The surface of Bacillaceae glutamate racemase covered by this nanobody centres on an acidic loop and the helix ends on either side of it, and extends onto neighbouring helices that carry hydrophobic and aromatic side chains.

Target sequence: MRQAIGVIDSGVGGLTVARELMRQLPNEQLIYLGDTKRCPYGPRSKEEVVAFTWQMVNHLLEKNIKLLVVACNTATAFTLEQLQQQLDIPVIGVIQPGARAAIKVSKNKRIGVIGTEGTISSEAYTKALHYIDKSIVVKGLACPAFVPMVEDGILEGEVAEETVKNSLHPLKVNNGIDTLILGCTHYPLIRHLIQKEMGLNIQVICSGEETAREVSLILAYQDLTYQGEEKPNHEFYSTGDLDKFERVANVWFEEPIQYLKPVIID

Starting nanobody sequence: EVQLVESGGGVVQPGGSLRLSCAASGFTISDYAMYWYRQAAGIERELIATIAISGVAYSVDSVKGRFTISRDNSENTMYLQMNSLRAEDTGLYYCARYRGFHNRDFYWGQGTLVTVSS

Co-folded model of the target and the binder:
């Protein structure tokens, strides 16, 4: 089926999910919309996030998408259930796939979650984990320094290492986790630093990777996979500053984004 | 095509100074964090200085106060000013730009040799 996969995010961080979708599903077309004008969503009220999310969704529905990915952790936390109930297409968020993957690999049922202040305070990962297994001990930690560091391109060196070390310190003291969920779309870019600081015995779970695997399974199960030979022509839309969007994307993609357009959705 | 071309290396006495240049083409240098690495004989490349997208500069402790990274966006060129050079600073100096997420790799220049000897 030629129809595109829609991807929405509050900003540019969802490009981590989009990249993973491209890697796992190289023949599927993506249409990405980032609400960079109103980013960040983390500190906003639930009512605002729900409204903004619907504006993005309605725009992508006009593009005749076959499946919707909600890449934003905050939007997933507040809006996913409503979207799944009201839309006729599959809707997949980033929280449940990460929670399922973490439970599958954890041996001691002690799971850490790092994310933005909004994601951690929402307890969305705790709820998702406990829905599957109420005995899971969840240790949430907000890491507000990570997004600014990643967006400034500081991915290596002593400054990056010290930032990660200082931010993760509370998770290393007397909690005994064996699994860590990266509950923010930026964090895969510094996965190597996180793994080094936490040690080799900690299983690091990237929610974006697990989401893309689940999309692949759903496409196959519902017979929505593109079976043709035409190369995909991905489309990217941003509500805010295109120069900033393109700059972050260039850190992620070896080749520049070929189709990037402004959009007004409010 | 992304290209990085280092220049300015040479032979200098201990206590001397050199200024290395990294000319970038195929991209806008201010859109990326840029890195200086060095490689002494028989040793892996080591990071020595970084200039963030914002323009904030960082350097490792062994060169702090002696080496200064900077860039000139109008010339699309990054610099490394090296002062108070020591014999241990001898090596091949590379500029680098981060290539892509999945590979965790860099675009590298060819390197410019710095020799500190009396």
């Amino acid at each position: 089926m030629r129809q595109a996969i829609g991807v929405i995010d509050s900003g540019v961080g969802g490009l981590t999910v989009a990249r993973e979708l491209m890697r796992q599903l190289p023949n599927e077309q993506l249409i990405y919309l980032g609400d960079t004008k109103r980013c960040p969503y983390g500190p906003r009220s639930k009512e605002e996030v729900v409204a903004f999310t619907w504006q993005m969704v309605n725009h992508l529905l006009e593009k005749n998408i076959k499946l919707l990915v909600v890449a934003c952790n905050t939007a997933t936390a507040f809006t996913l259930e409503q979207l799944q109930q009201q839309l006729d297409i599959p809707v997949i968020g980033v929280i449940q796939p990460g929670a399922r993957a973490a439970i599958k690999v954890s041996k001691n049922k002690r799971i850490g979650v790092i994310g933005t202040e909004g994601t951690i305070s929402s307890e969305a990962y705790t709820k998702a984990l406990h829905y599957i297994d109420k005995s899971i001990v969840v240790k949430g930690l907000a890491c507000p320094a990570f997004v600014p560091m990643v967006e400034d391109g500081i991915l290596e060196g002593e400054v990056a290492e010290e930032t990660v070390k200082n931010s993760l310190h509370p998770l290393k003291v007397n909690n005994g986790i064996d699994t860590l969920i990266l509950g923010c779309t930026h964090y895969p870019l510094i996965r190597h630093l996180i793994q080094k600081e936490m040690g080799l015995n900690i299983q690091v779970i990237c929610s974006g990777e697990e989401t893309a695997r689940e999309v692949s399974l759903i496409l196959a199960y519902q017979d929505l996979t593109y079976q043709g030979e035409e190369k995909p022509n991905h489309e990217f839309y941003s509500t805010g500053d295109l120069d900033k969007f393109e700059r972050v994307a260039n850190v992620w993609f070896e080749e520049p984004i070929q189709y990037l357009k402004p959009v007004i959705i409010d | 095509e992304v290209q990085l071309v280092e220049s300015g290396g040479g032979v200098v006495q201990p206590g001397g100074s050199l200024r290395l240049s990294c000319a970038a083409s195929g991209f806008t240098i201010s859109d990326y964090a840029m890195y200086w690495y060095r490689q002494a004989a028989g040793i892996e490349r080591e990071l020595i200085a970084t200039i963030a997208i914002s323009g904030v500069a960082y350097s490792v402790d062994s060169v702090k106060g002696r080496f200064t990274i900077s860039r000139d966006n109008s010339e699309n060129t990054m610099y490394l000013q090296m002062n108070s050079l020591r014999a241990e600073d001898t090596g091949l100096y590379y500029c680098a730009r981060y290539r892509g997420f999945h590979n965790r790799d860099f675009y590298w220049g060819q390197g410019t040799l710095v020799t500190v000897s009396s």

All structures and binding effects here are computed rather than measured, and they may be mistaken. Residues are numbered sequentially along each chain, not by an antibody scheme. Each design is made from and compared with the template, the highest-ranked sequence up to that point.

The first design carries F106→K in CDR3 and is a better predicted binder than the starting nanobody. The phenylalanine only grazes target E156, whereas the lysine forms a salt bridge with it, which probably explains the gain. Binder Y37 and L47 also pick up contacts with E156, and binder F101 gains a backbone hydrogen bond to target V251. K106 is carried forward.

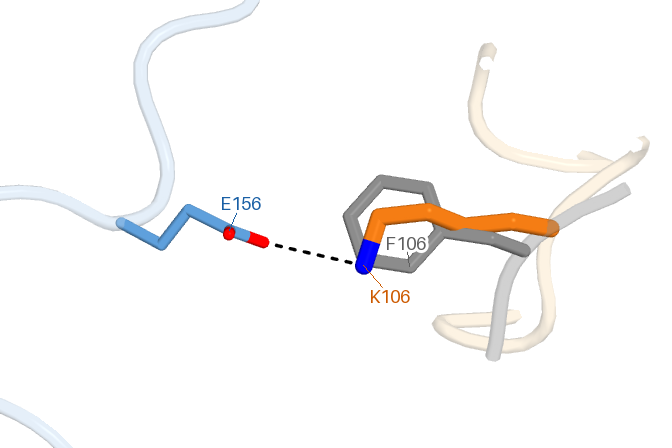
F106→K beside target E156, with the old side chain in gray, the new one in orange and the target in blue. In every panel, a dashed line is a polar contact in that particular model; the text goes by what most predictions agree on, which may be fewer bonds.

With I53→E in CDR2, the design ranks far lower. In the template, I53 rests against target D152, and their backbones share a hydrogen bond. The variant has no reliably modelled pose, plausibly because glutamate brings a negative charge up against the aspartate.

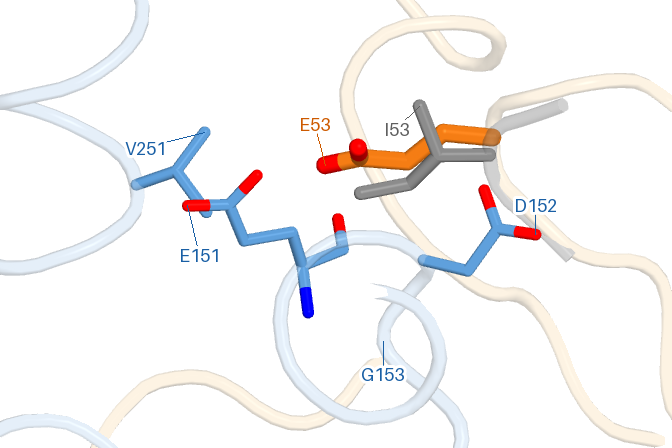
I53→E laid onto the template's pose, with target E151, D152, G153 and V251.

A33→Q in CDR1 gives a much poorer predicted binder. The alanine lies against target G153, and the glutamine variant cannot be placed with confidence. A methyl group can approach a glycine backbone closely, so there is probably little room for a longer side chain.

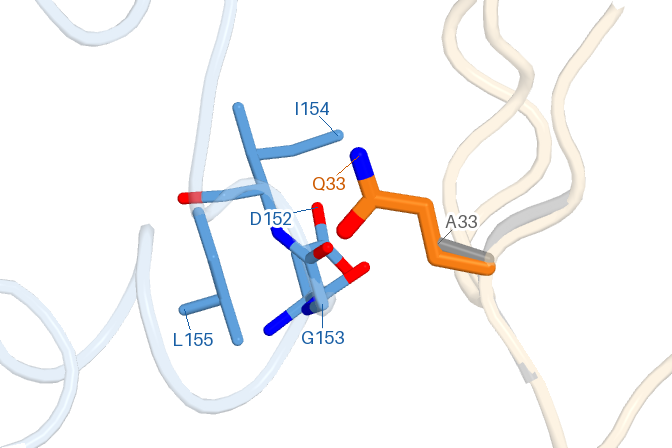
A33→Q laid onto the template's pose, with target D152, G153, I154 and L155.

The mutation I53→P drops the design far down the ranking. No dependable pose replaces the isoleucine's contacts with target D152. Proline is uncharged, so repulsion cannot account for both results at this position. It lacks an amide hydrogen and restricts the backbone, which may disturb the hydrogen bonding, and both replacements give up isoleucine's branched packing surface.

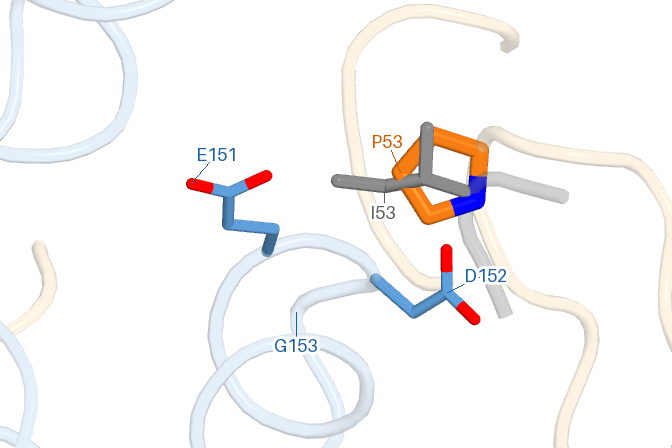
I53→P with target E151, D152 and G153.

Combining S54→H in CDR2 with F101→V in CDR3 yields a poorer predicted binder. H54 keeps the serine's hydrogen bonds to target D152 and adds packing against it. V101 still touches target L189, V251 and W252 and keeps the backbone bond to V251. The contacts therefore do not explain the decline. Valine may fill this hydrophobic patch less fully, but neither mutation is tested alone.

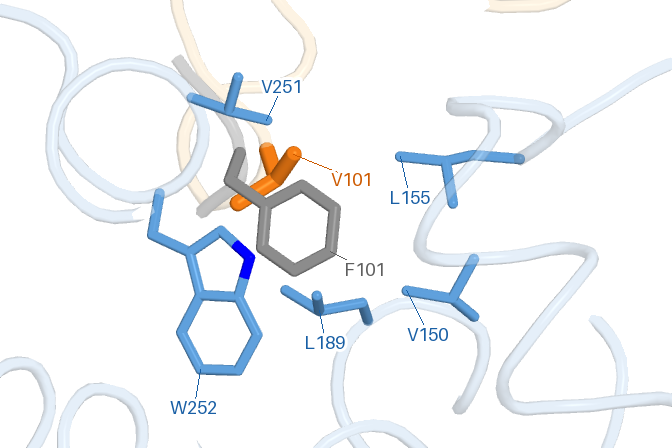
F101→V with target V150, L155, L189, V251 and W252.

A design with Y35→L in CDR1 and A52→G in CDR2 ranks far higher and becomes the template. Y35 hydrogen-bonds to the backbone of target G153 and leans on E156, while L35 hardly reaches E156. Likewise, the packing of A52 against target D152 and I154 fades to a glancing contact with glycine. Elsewhere, binder I53 gains a hydrogen bond to target D152, binder R99 a salt bridge to target E254, and binder F101 a backbone bond to target W252, although binder H102 and N103 lose contacts. Smaller side chains may let the nanobody settle better around the loop, but the credit belongs to the pair.

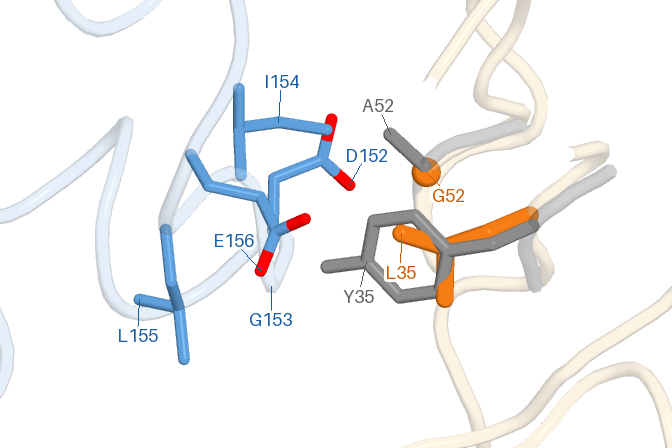
Y35→L and A52→G with target D152, G153, I154, L155 and E156.

Introducing Y32→M in CDR1 makes the nanobody a far poorer predicted binder. The tyrosine sits against target V251, and the variant has no trustworthy pose. A flexible methionine may be an inadequate substitute for the flat, rigid ring.

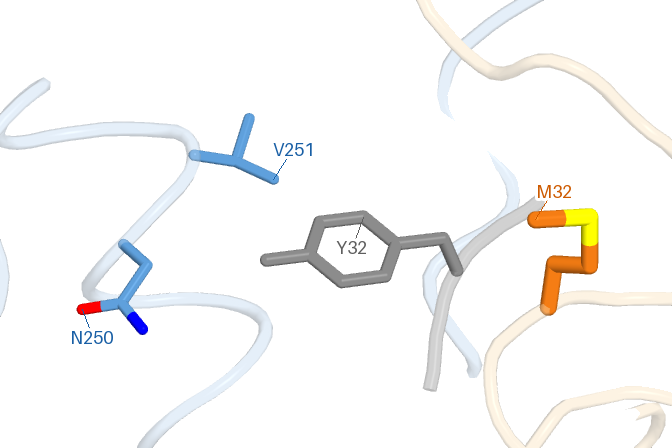
Y32→M with target N250 and V251.

S59→H in CDR2 and R104→F in CDR3 together rank far below the template. Position 59 makes no consistent contact with either side chain. R104 both hydrogen-bonds to and lies against target H192; F104 touches target L155 and H192 but cannot form that bond. Binder H102 also loses its hydrogen bond to target R19. The lost polar contacts may matter, though an indirect effect of H59 cannot be excluded.

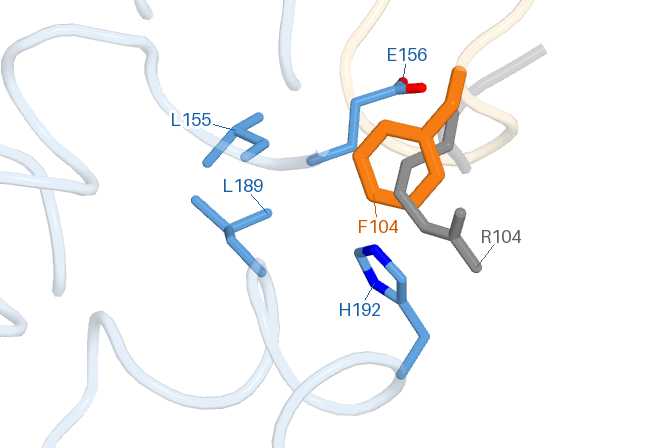
R104→F with target L155, E156, L189 and H192.

The CDR3 pair R104→L and K106→H produces a much poorer predicted binder. The template's hydrogen bond to target H192 and salt bridge to target E156 give way to an uncertain pose. Histidine is mostly neutral at physiological pH, so the design removes two positive charges beside an acidic loop, a possible reason for the fall.

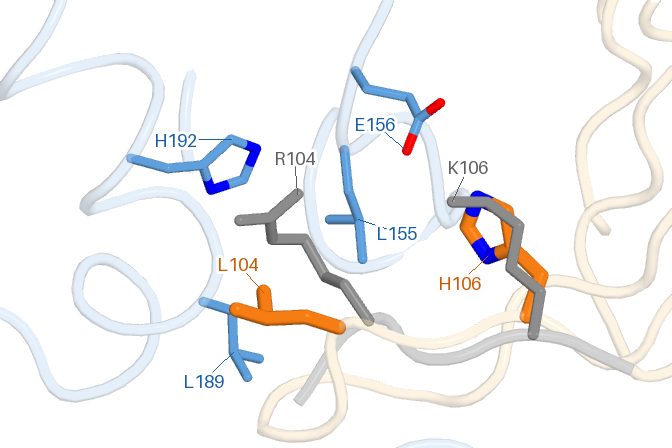
R104→L and K106→H laid onto the template's pose, with target L155, E156, L189 and H192.

When Y58→I in CDR2 accompanies Y98→F in CDR3, the design ranks far lower. In the template, Y58 covers target I154 and V159, while Y98 lies across target L155 and E156 and hydrogen-bonds to the latter. The variant is not placed reliably, and this comparison alone cannot separate the two mutations.

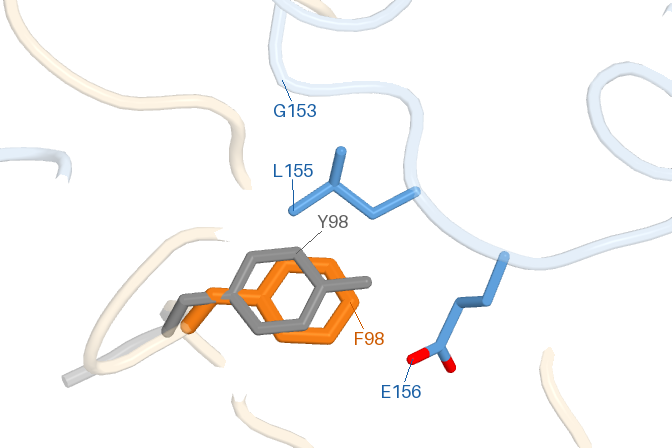
Y98→F laid onto the template's pose, with target G153, L155 and E156.

On its own, Y98→F is a far poorer predicted binder, again without a credible pose. Phenylalanine keeps the ring and lacks only the hydroxyl, which suggests that the hydrogen bond to target E156 is an important anchor. This mutation is sufficient to explain the preceding result, leaving the effect of Y58→I unknown.

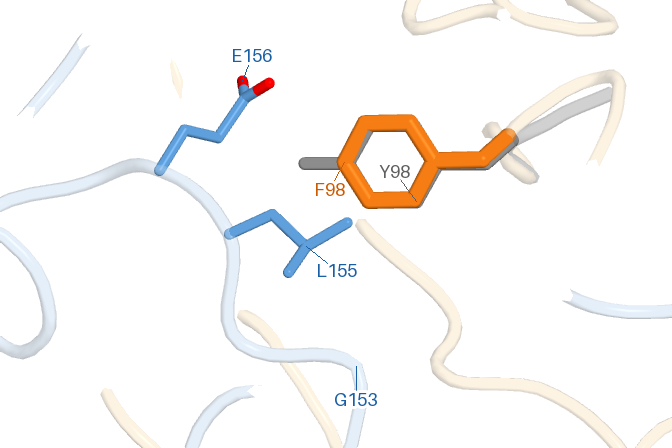
The single mutation Y98→F laid onto the template's pose, with target G153, L155 and E156.

Pairing Y98→F with G100→R in CDR3 leaves the design far below the template. G100 only skims target V251, W252 and E254, and the variant's placement is unresolved. An arginine might in principle pair with E254, but it does not make up for the missing hydroxyl.

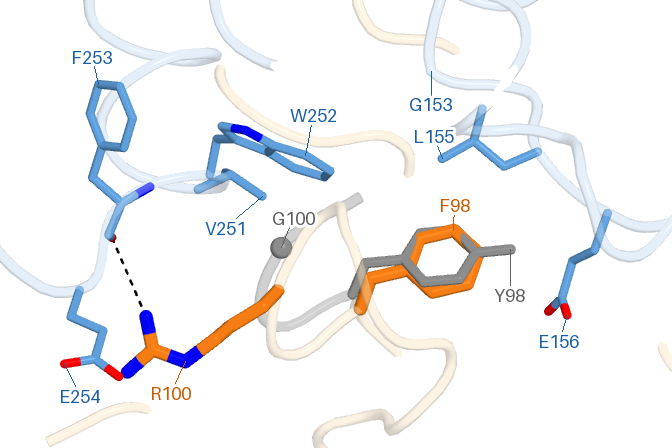
Y98→F and G100→R with target G153, L155, E156, V251, W252, F253 and E254.

The design bearing G52→Q in CDR2 ranks much lower. Glycine just brushes target D152 and I154, and with glutamine no convincing complex emerges. Since alanine and glycine both allow a modelled interface, the space here is probably too tight for a long side chain.

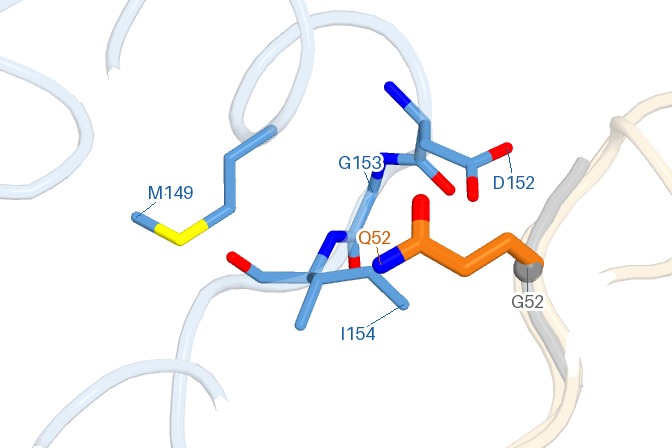
G52→Q laid onto the template's pose, with target M149, D152, G153 and I154.

V56→T in CDR2 with R104→L in CDR3 gives a better predicted binder, and both mutations are kept. Position 56 remains in marginal contact with target D152. L104 gives up the hydrogen bond to target H192 but nestles against both H192 and E156, while binder H102 loses its bond to target R19. The same two bonds disappear in the F104 design, so their loss alone is unlikely to explain that decline. Leucine's presence here also points to K106→H as the likelier liability in the earlier pair, although no design isolates these mutations.

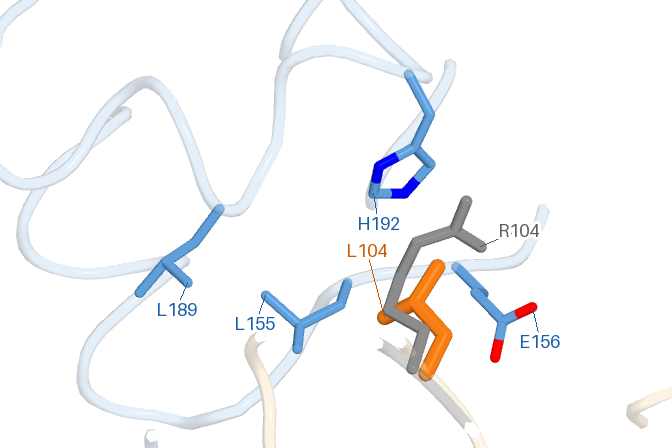
R104→L with target L155, E156, L189 and H192.

This design is the best overall and ranks far above the starting nanobody, from which it differs by Y35→L, A52→G, V56→T, R104→L and F106→K. Its interface is predicted with confidence.

Final nanobody sequence: EVQLVESGGGVVQPGGSLRLSCAASGFTISDYAMLWYRQAAGIERELIATIGISGTAYSVDSVKGRFTISRDNSENTMYLQMNSLRAEDTGLYYCARYRGFHNLDKYWGQGTLVTVSS

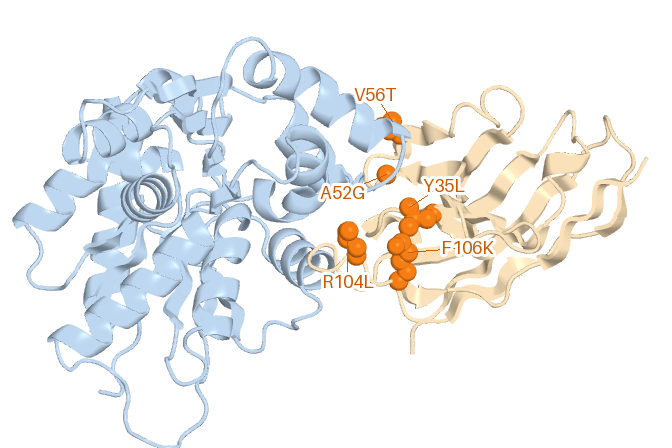
The final complex, with the target in pale blue, the binder in pale orange and the side chains that differ from the start as orange spheres.

The predictions favor a binder that meets target E156 with a tyrosine hydroxyl at position 98 and a positive charge at 106. They also favor an isoleucine at 53 against target D152, which binder S54 holds through hydrogen bonds. On the hydrophobic side of the site, binder Y32 covers target V251, and binder F101 spans target L155, L189, V251 and W252, although the need for a ring at 101 is less certain. Binder positions 33 and 52 appear to need very small side chains, and leucines at 35 and 104 do well alongside their partner mutations. The changes to avoid, as modelled, are long side chains at 33 or 52, an acid or proline at 53, methionine at 32, and loss of the hydroxyl at 98.